# Substitutions in a minibinder against a Klosneuvirinae hypoxanthine phosphoribosyltransferase

The target is a hypoxanthine phosphoribosyltransferase, a purine salvage enzyme, from an unclassified member of the Klosneuvirinae. The site consists mainly of loops, together with part of a helix and a strand.

Target sequence: MTEPLFTESDLAMKVSELGKKITEDYKDKQLLCVSILKGSFIFMADLIRGIDNADLTTEFMVVSSYGTGTTSSGNVKIILDLKVDIRGKHVLIVEDIIDTGLTIKHLMAVLGERKPASMEVCSLLLRKSTTAPSPIPKYVGFEITATDFVVGYGLDHDEKLRNLKYIVKKVDI

Starting binder, a helical protein of 78 residues: GEEERKRLLDRLFEAVEMAVAARYKAHRRGDPAYLIYFGLKDFLLNAYNKVENGEIDDLEKLREVVEAIIRILEEALR

This is the structural model for those sequences.
Amino acid sequence: MTEPLFTESDLAMKVSELGKKITEDYKDKQLLCVSILKGSFIFMADLIRGIDNADLTTEFMVVSSYGTGTTSSGNVKIILDLKVDIRGKHVLIVEDIIDTGLTIKHLMAVLGERKPASMEVCSLLLRKSTTAPSPIPKYVGFEITATDFVVGYGLDHDEKLRNLKYIVKKVDI
Amino acid sequence: GEEERKRLLDRLFEAVEMAVAARYKAHRRGDPAYLIYFGLKDFLLNAYNKVENGEIDDLEKLREVVEAIIRILEEALR
Repeated sequence: MTEPLFTESDLAMKVSELGKKITEDYKDKQLLCVSILKGSFIFMADLIRGIDNADLTTEFMVVSSYGTGTTSSGNVKIILDLKVDIRGKHVLIVEDIIDTGLTIKHLMAVLGERKPASMEVCSLLLRKSTTAPSPIPKYVGFEITATDFVVGYGLDHDEKLRNLKYIVKKVDI
Repeated sequence: GEEERKRLLDRLFEAVEMAVAARYKAHRRGDPAYLIYFGLKDFLLNAYNKVENGEIDDLEKLREVVEAIIRILEEALR
């Protein structure tokens, strides 16, 4: 048995904490949560059930950060786009991990052209670095270091182990 | 000019993503070079931010450095 970096209990407690904060911050607002697939899907599912907002709606996106793609957004390629108009909506982008922030920055620029009322980022994990991310996520679950290669709770190793109830360092696998 | 700046930003974006990919690939093999690629990612990301903010005097010299780093990363990803 590998020792978890974040236990099931750690994750549940953090998700509850984030949900309460988001509930307070989006009180009386129509909140659209956008999950960036695939790694965030378990976090997204738990997070939204911790947010008390009767007008909460959900959407999903699949994006690629480099290589060839089908969009004209420069460095971000949208593989599966939103099926709703986000004009005037309060958008919360839900990510599993932010490493450099560049992909999310460019995605936010693309989505910003669609004129949402607001747009913020919630990330379960943020990789600590000497260079600050841009943008800085408004909501962060846990920070990890340069040596923390992680799997579980939606995060994969070759599409596997997403179903672990906890997060472990890959070195223990 | 502005066109050159935009092209360099696009190239830096690609280089940052290559460094991240090289880091993961090296770690997967147990190769401690993944720490070097993390350092290269930090350098490239800092350069990206400075170019975007207009803080780089000699864009051509930076471009030459970035292309040299990309060649290293291409070898790492091969």

All structures and outcomes here are predicted, and none rests on measurement. Each trial modifies the incumbent, the best design so far, and is compared with it. Residues cited with numbers up to 52 are the binder's, and those from 65 upward are the target's.

## The surface around target Leu102 and Asp99

With alanine in place of Val16 and asparagine in place of Asp42, the first variant is predicted to be a weaker binder. Val16 packs against target Thr100 and Leu102, while Asp42 hydrogen-bonds to Ser129, Thr130 and Thr131. The variant has no reliable pose, so the effects cannot be separated.

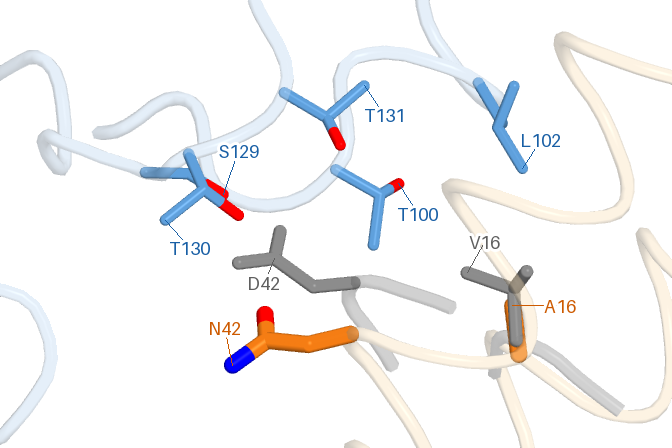
Alanine in place of Val16 and asparagine in place of Asp42, with target Thr100, Leu102 and Ser129 to Thr131; old side chains are gray, new ones orange and target residues blue. In every panel, a dashed line is a polar contact in that particular model; only those that persist from model to model count as bonds in the text.

For predicted binding, tryptophan in place of Phe13 with lysine in place of Arg23 is detrimental. The larger ring keeps target Leu102 and His106 but trades Ser65 and Thr103 for Gly74 to Val76. Lysine retains the salt bridge to Asp99 but loses arginine's hydrogen bond to the Ala146 backbone. Either change could be responsible.

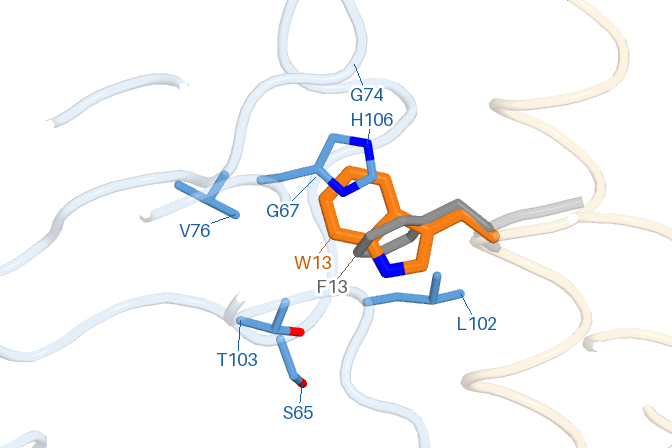
Tryptophan in place of Phe13, with target Ser65, Gly74, Val76, Leu102, Thr103 and His106.

Owing to lysine in place of Val20 and methionine in place of Arg23, the modelled complex strengthens, and both are carried forward. Lysine rests against target Asp99, which valine only grazes. Methionine gives up the Asp99 salt bridge but keeps contact with Phe149 and removes a positive charge beside Arg127, which may relieve repulsion. Binder Tyr24 gains a hydrogen bond to Asp99.

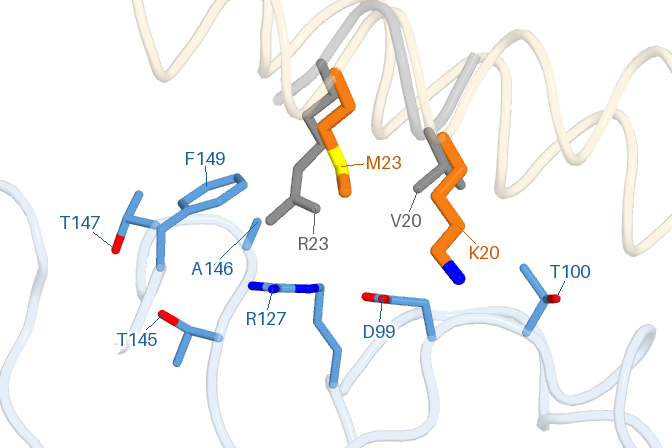
Methionine in place of Arg23 and lysine in place of Val20, with target Asp99, Thr100, Arg127 and Phe149.

## Target Phe149 and the Thr100 patch

The variant with histidine in place of Tyr34 is expected to lose affinity. Tyrosine lies against target Phe149, whereas the smaller, more polar ring hardly reaches it, suggesting a loss of useful aromatic packing.

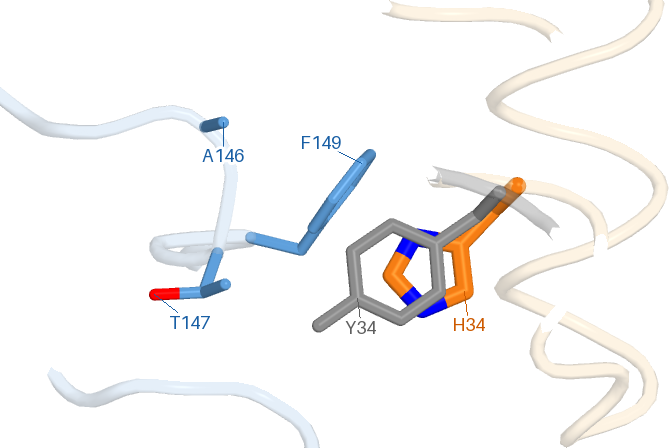
Histidine in place of Tyr34, with target Ala146, Thr147 and Phe149.

Phenylalanine in place of His27 gives a variant predicted to bind more weakly. The new ring keeps target Phe149 and adds Lys170, but binder Phe38 loses contact with Arg127 and binder Asn46 with Thr131. These losses may outweigh the gains, which include a salt bridge from binder Lys41 to Asp99.

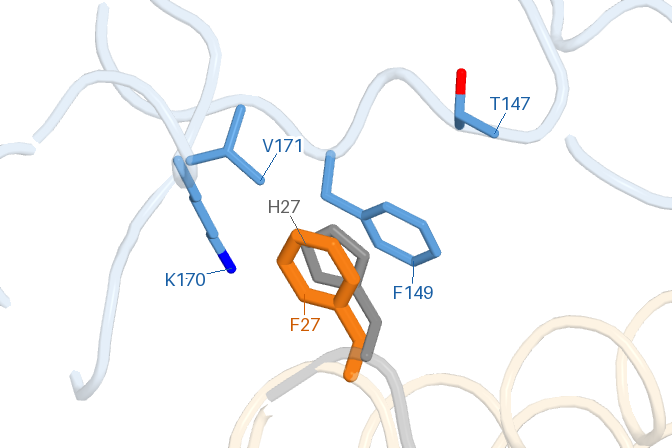
Phenylalanine in place of His27, with target Phe149, Lys170 and Val171.

Valine in place of Lys20, combined with phenylalanine in place of His27, is about neutral for predicted binding, and the incumbent stays. Valine contacts target Asp99 as lysine does, and the ring reaches Phe149, Lys170 and Ile173. Since valine appears to offset the cost of Phe27, methionine is the likelier source of the earlier gain.

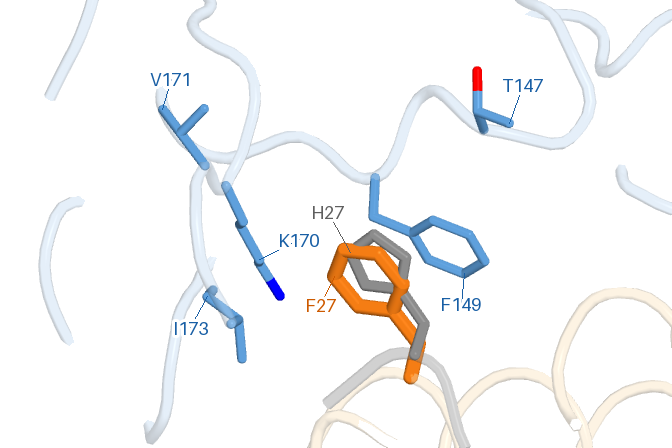
Phenylalanine in place of His27, with target Phe149, Lys170 and Ile173.

With alanine in place of Val16 and phenylalanine in place of His27, the computed complex weakens. Alanine loses target Thr100 and only brushes Leu102, while the ring stays on Phe149. Phe27 is unfavorable by itself, so alanine's share is uncertain.

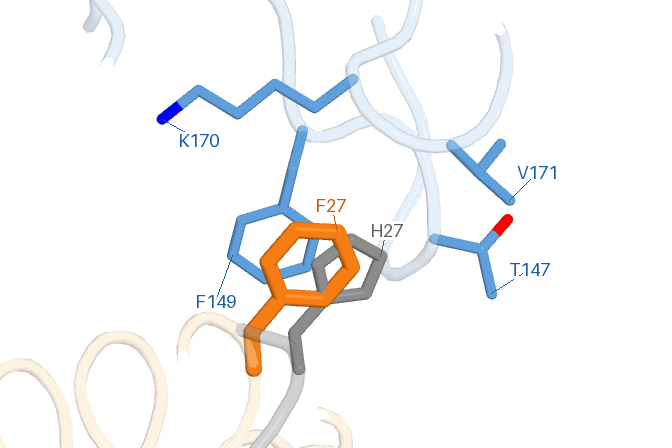
Phenylalanine in place of His27, with target Thr147, Phe149 and Lys170.

The variant with aspartate in place of Val16 is predicted to gain affinity and becomes the incumbent. Aspartate preserves the packing on target Thr100 and Leu102 and adds a hydrogen bond to Thr100. Binder Lys41 forms a salt bridge with Asp99, while binder Asp42 rearranges its bonds and Tyr24 loses its bond to Asp99. The gains apparently outweigh the like charge of nearby Asp99.

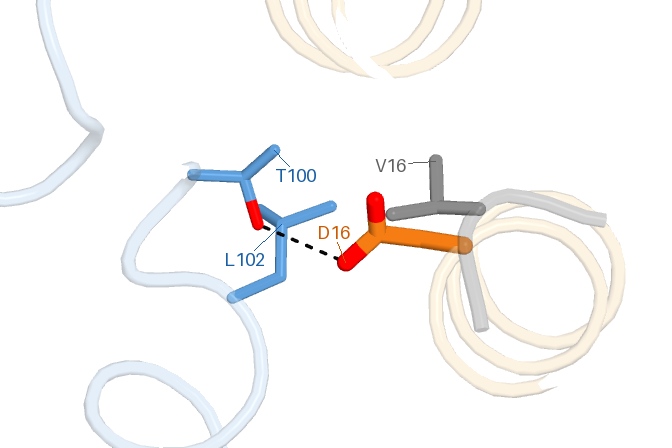
Aspartate in place of Val16, with target Thr100 and Leu102.

## The target helix and surrounding loops

With arginine in place of Phe13 and aspartate in place of Asn49, the variant is predicted to be a far weaker binder. Phe13 packs among target Asn75, Val76, Leu102, Thr103 and His106, and Asn49 hydrogen-bonds to Ser134. Neither charged replacement holds a stable contact, and the pose changes. Losing the aromatic anchor is a plausible cause, though it is not isolated.

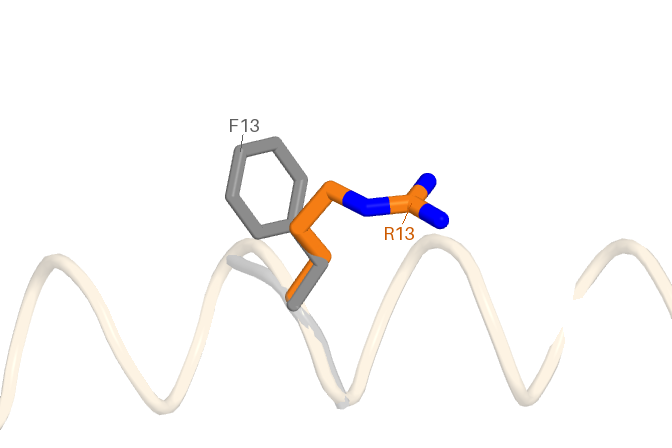
Arginine in place of Phe13, with the old binder laid onto the new pose and no target residue close enough to be drawn.

In the model, glutamate in place of Asp10 with arginine in place of Met23 is detrimental to binding. Glutamate trades a hydrogen bond to target Asn75 for contact with Gly74. Arginine restores the Asp99 salt bridge but again places positive charge near Arg127, and binder Tyr24 loses its hold on Arg127 and Phe149, a possible explanation.

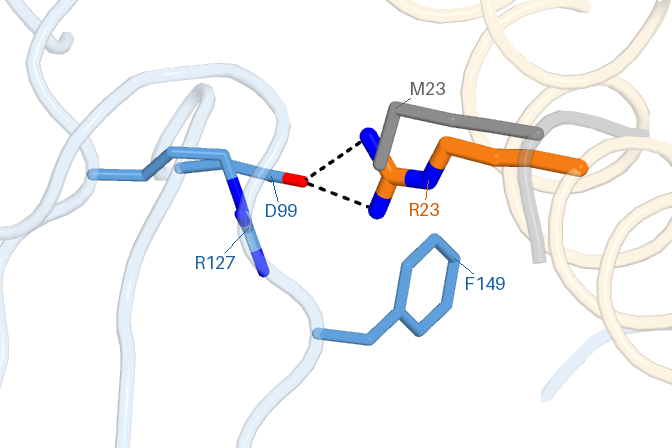
Arginine in place of Met23, with target Asp99, Arg127 and Phe149.

Owing to leucine in place of both His27 and Asp42, the predicted complex weakens greatly. Leu27 still meets target Phe149, but Leu42 merely rests on Ser129 and cannot reproduce aspartate's hydrogen bonds to the hydroxyl and backbone groups of Ser129 to Thr131. That loss is the likelier cause, although binder Tyr24 also releases Arg127 and Phe149.

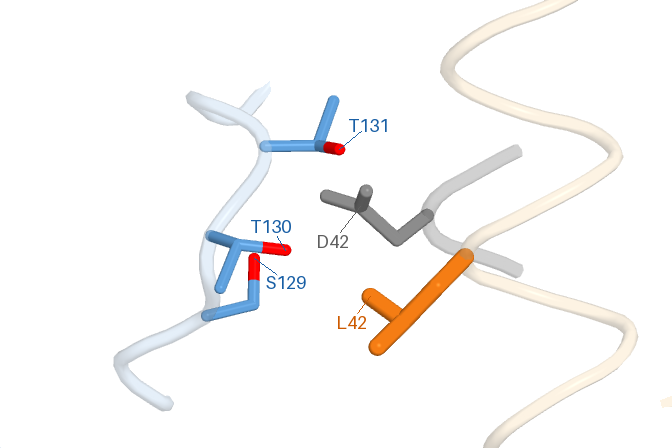
Leucine in place of Asp42, with target Ser129, Thr130 and Thr131.

The variant with glutamine in place of Tyr48 is expected to lose a great deal of affinity. Tyrosine covers target Leu102 and Lys105 and hydrogen-bonds to His106, whereas glutamine keeps only Leu102. This single substitution suggests that the helix favors a broad ring with a polar tip.

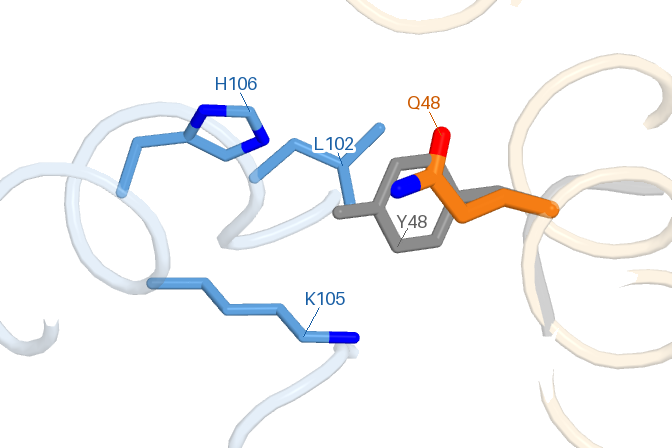
Glutamine in place of Tyr48, with target Leu102, Lys105 and His106.

With glutamate in place of both Asp10 and Ala21, the variant is predicted to bind about as well as the incumbent, which is retained. Glu10 drops the hydrogen bond to target Asn75 and skims Ser73, while Glu21 loses alanine's contact with Tyr66. Both contacts seem dispensable, which points to Arg23 as the liability in the earlier Glu10 pair.

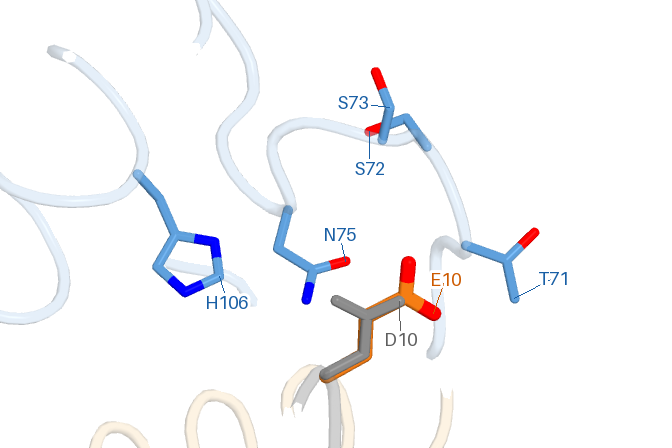
Glutamate in place of Asp10, with target Ser72, Ser73 and Asn75.

Phenylalanine in place of Leu45 with aspartate in place of Glu52 is detrimental to computed binding. Aspartate preserves the salt bridge to target Lys105. The ring keeps Thr100 and Leu102 and exchanges Thr131 for Gly101, Ser129 and Ala132. Its bulk may disturb the neighbors, since binder Asp16 loses its hydrogen bond to Thr100.

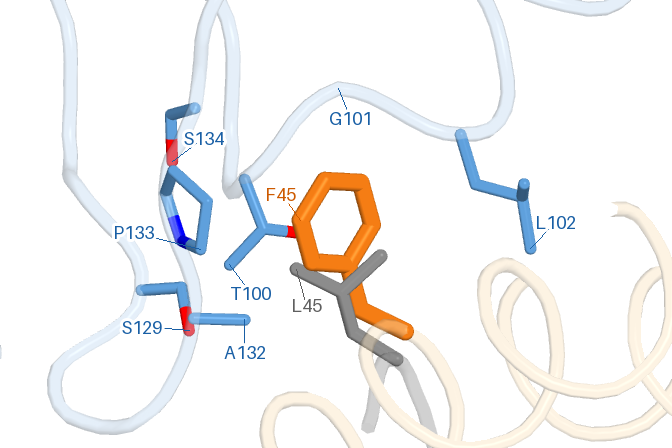
Phenylalanine in place of Leu45, with target Thr100, Gly101, Leu102, Ser129 and Ala132.

## The edges of the site

With arginine in place of His27 and isoleucine in place of Leu35, the modelled complex weakens sharply. Arginine keeps target Phe149 and adds a salt bridge to Asp172 and a hydrogen bond to the Lys170 backbone. Isoleucine, like leucine, scarcely meets Thr147. The contacts do not explain this result.

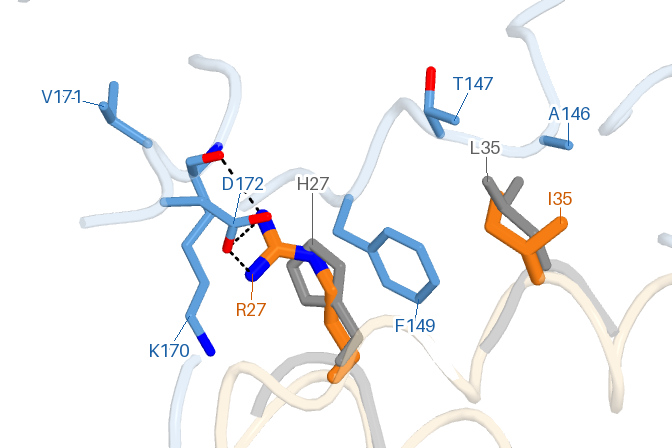
Arginine in place of His27 and isoleucine in place of Leu35, with target Thr147, Phe149, Lys170 and Asp172.

The variant with leucine in place of Asp10 and lysine in place of Glu17 is predicted to gain affinity, and both are carried forward. Leucine packs against target Asn75 instead of hydrogen-bonding to it. Lysine gives up glutamate's contact with Ser65 and hydrogen bond to Thr103, making only glancing contacts. Removing two carboxylates may lower the cost of shedding water, but neither substitution is tested alone.

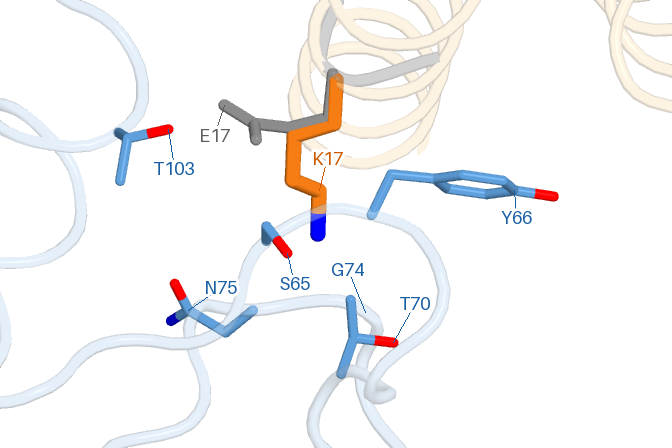
Lysine in place of Glu17, with target Ser65, Tyr66, Thr70, Gly74, Asn75 and Thr103.

## What the target favors

The best design carries Leu10, Asp16, Lys17, Lys20 and Met23. It is predicted to bind far better than the starting design, with a confidently modelled interface.

Final sequence: GEEERKRLLLRLFEADKMAKAAMYKAHRRGDPAYLIYFGLKDFLLNAYNKVENGEIDDLEKLREVVEAIIRILEEALR

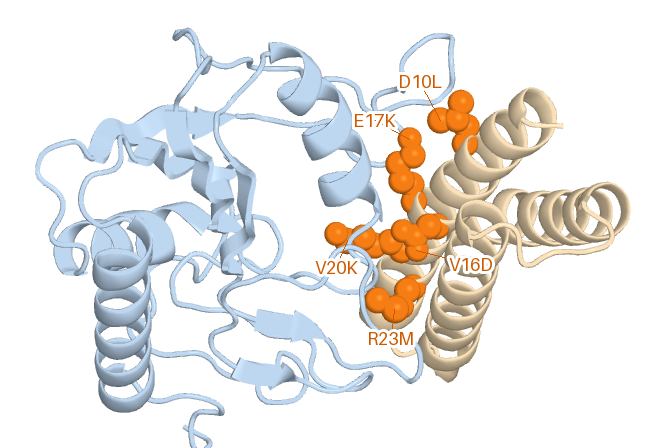
The final complex, with the target pale blue, the binder pale orange and the side chains that differ from the start as orange spheres.

The predictions favor aromatic binder residues on two patches: Tyr48 and probably Phe13 against the target helix around Leu102 and His106, and Tyr34 against Phe149. Beside Phe149, they prefer histidine at binder position 27 and uncharged methionine at 23. Between the patches, they favor aspartate at 16 to bond with target Thr100 and, on evidence from paired substitutions, aspartate at 42 for the Ser129 loop and leucine at 45. Binder Lys41 and Glu52 supply salt bridges, while positions 10, 20 and 21 appear more tolerant.

The predictions argue against shrinking either of those tyrosines, placing positive charge at 23 near target Arg127, enlarging positions 13 or 45, and putting a nonpolar residue at 42. Extra contacts from position 27 bring no predicted benefit in any variant tried.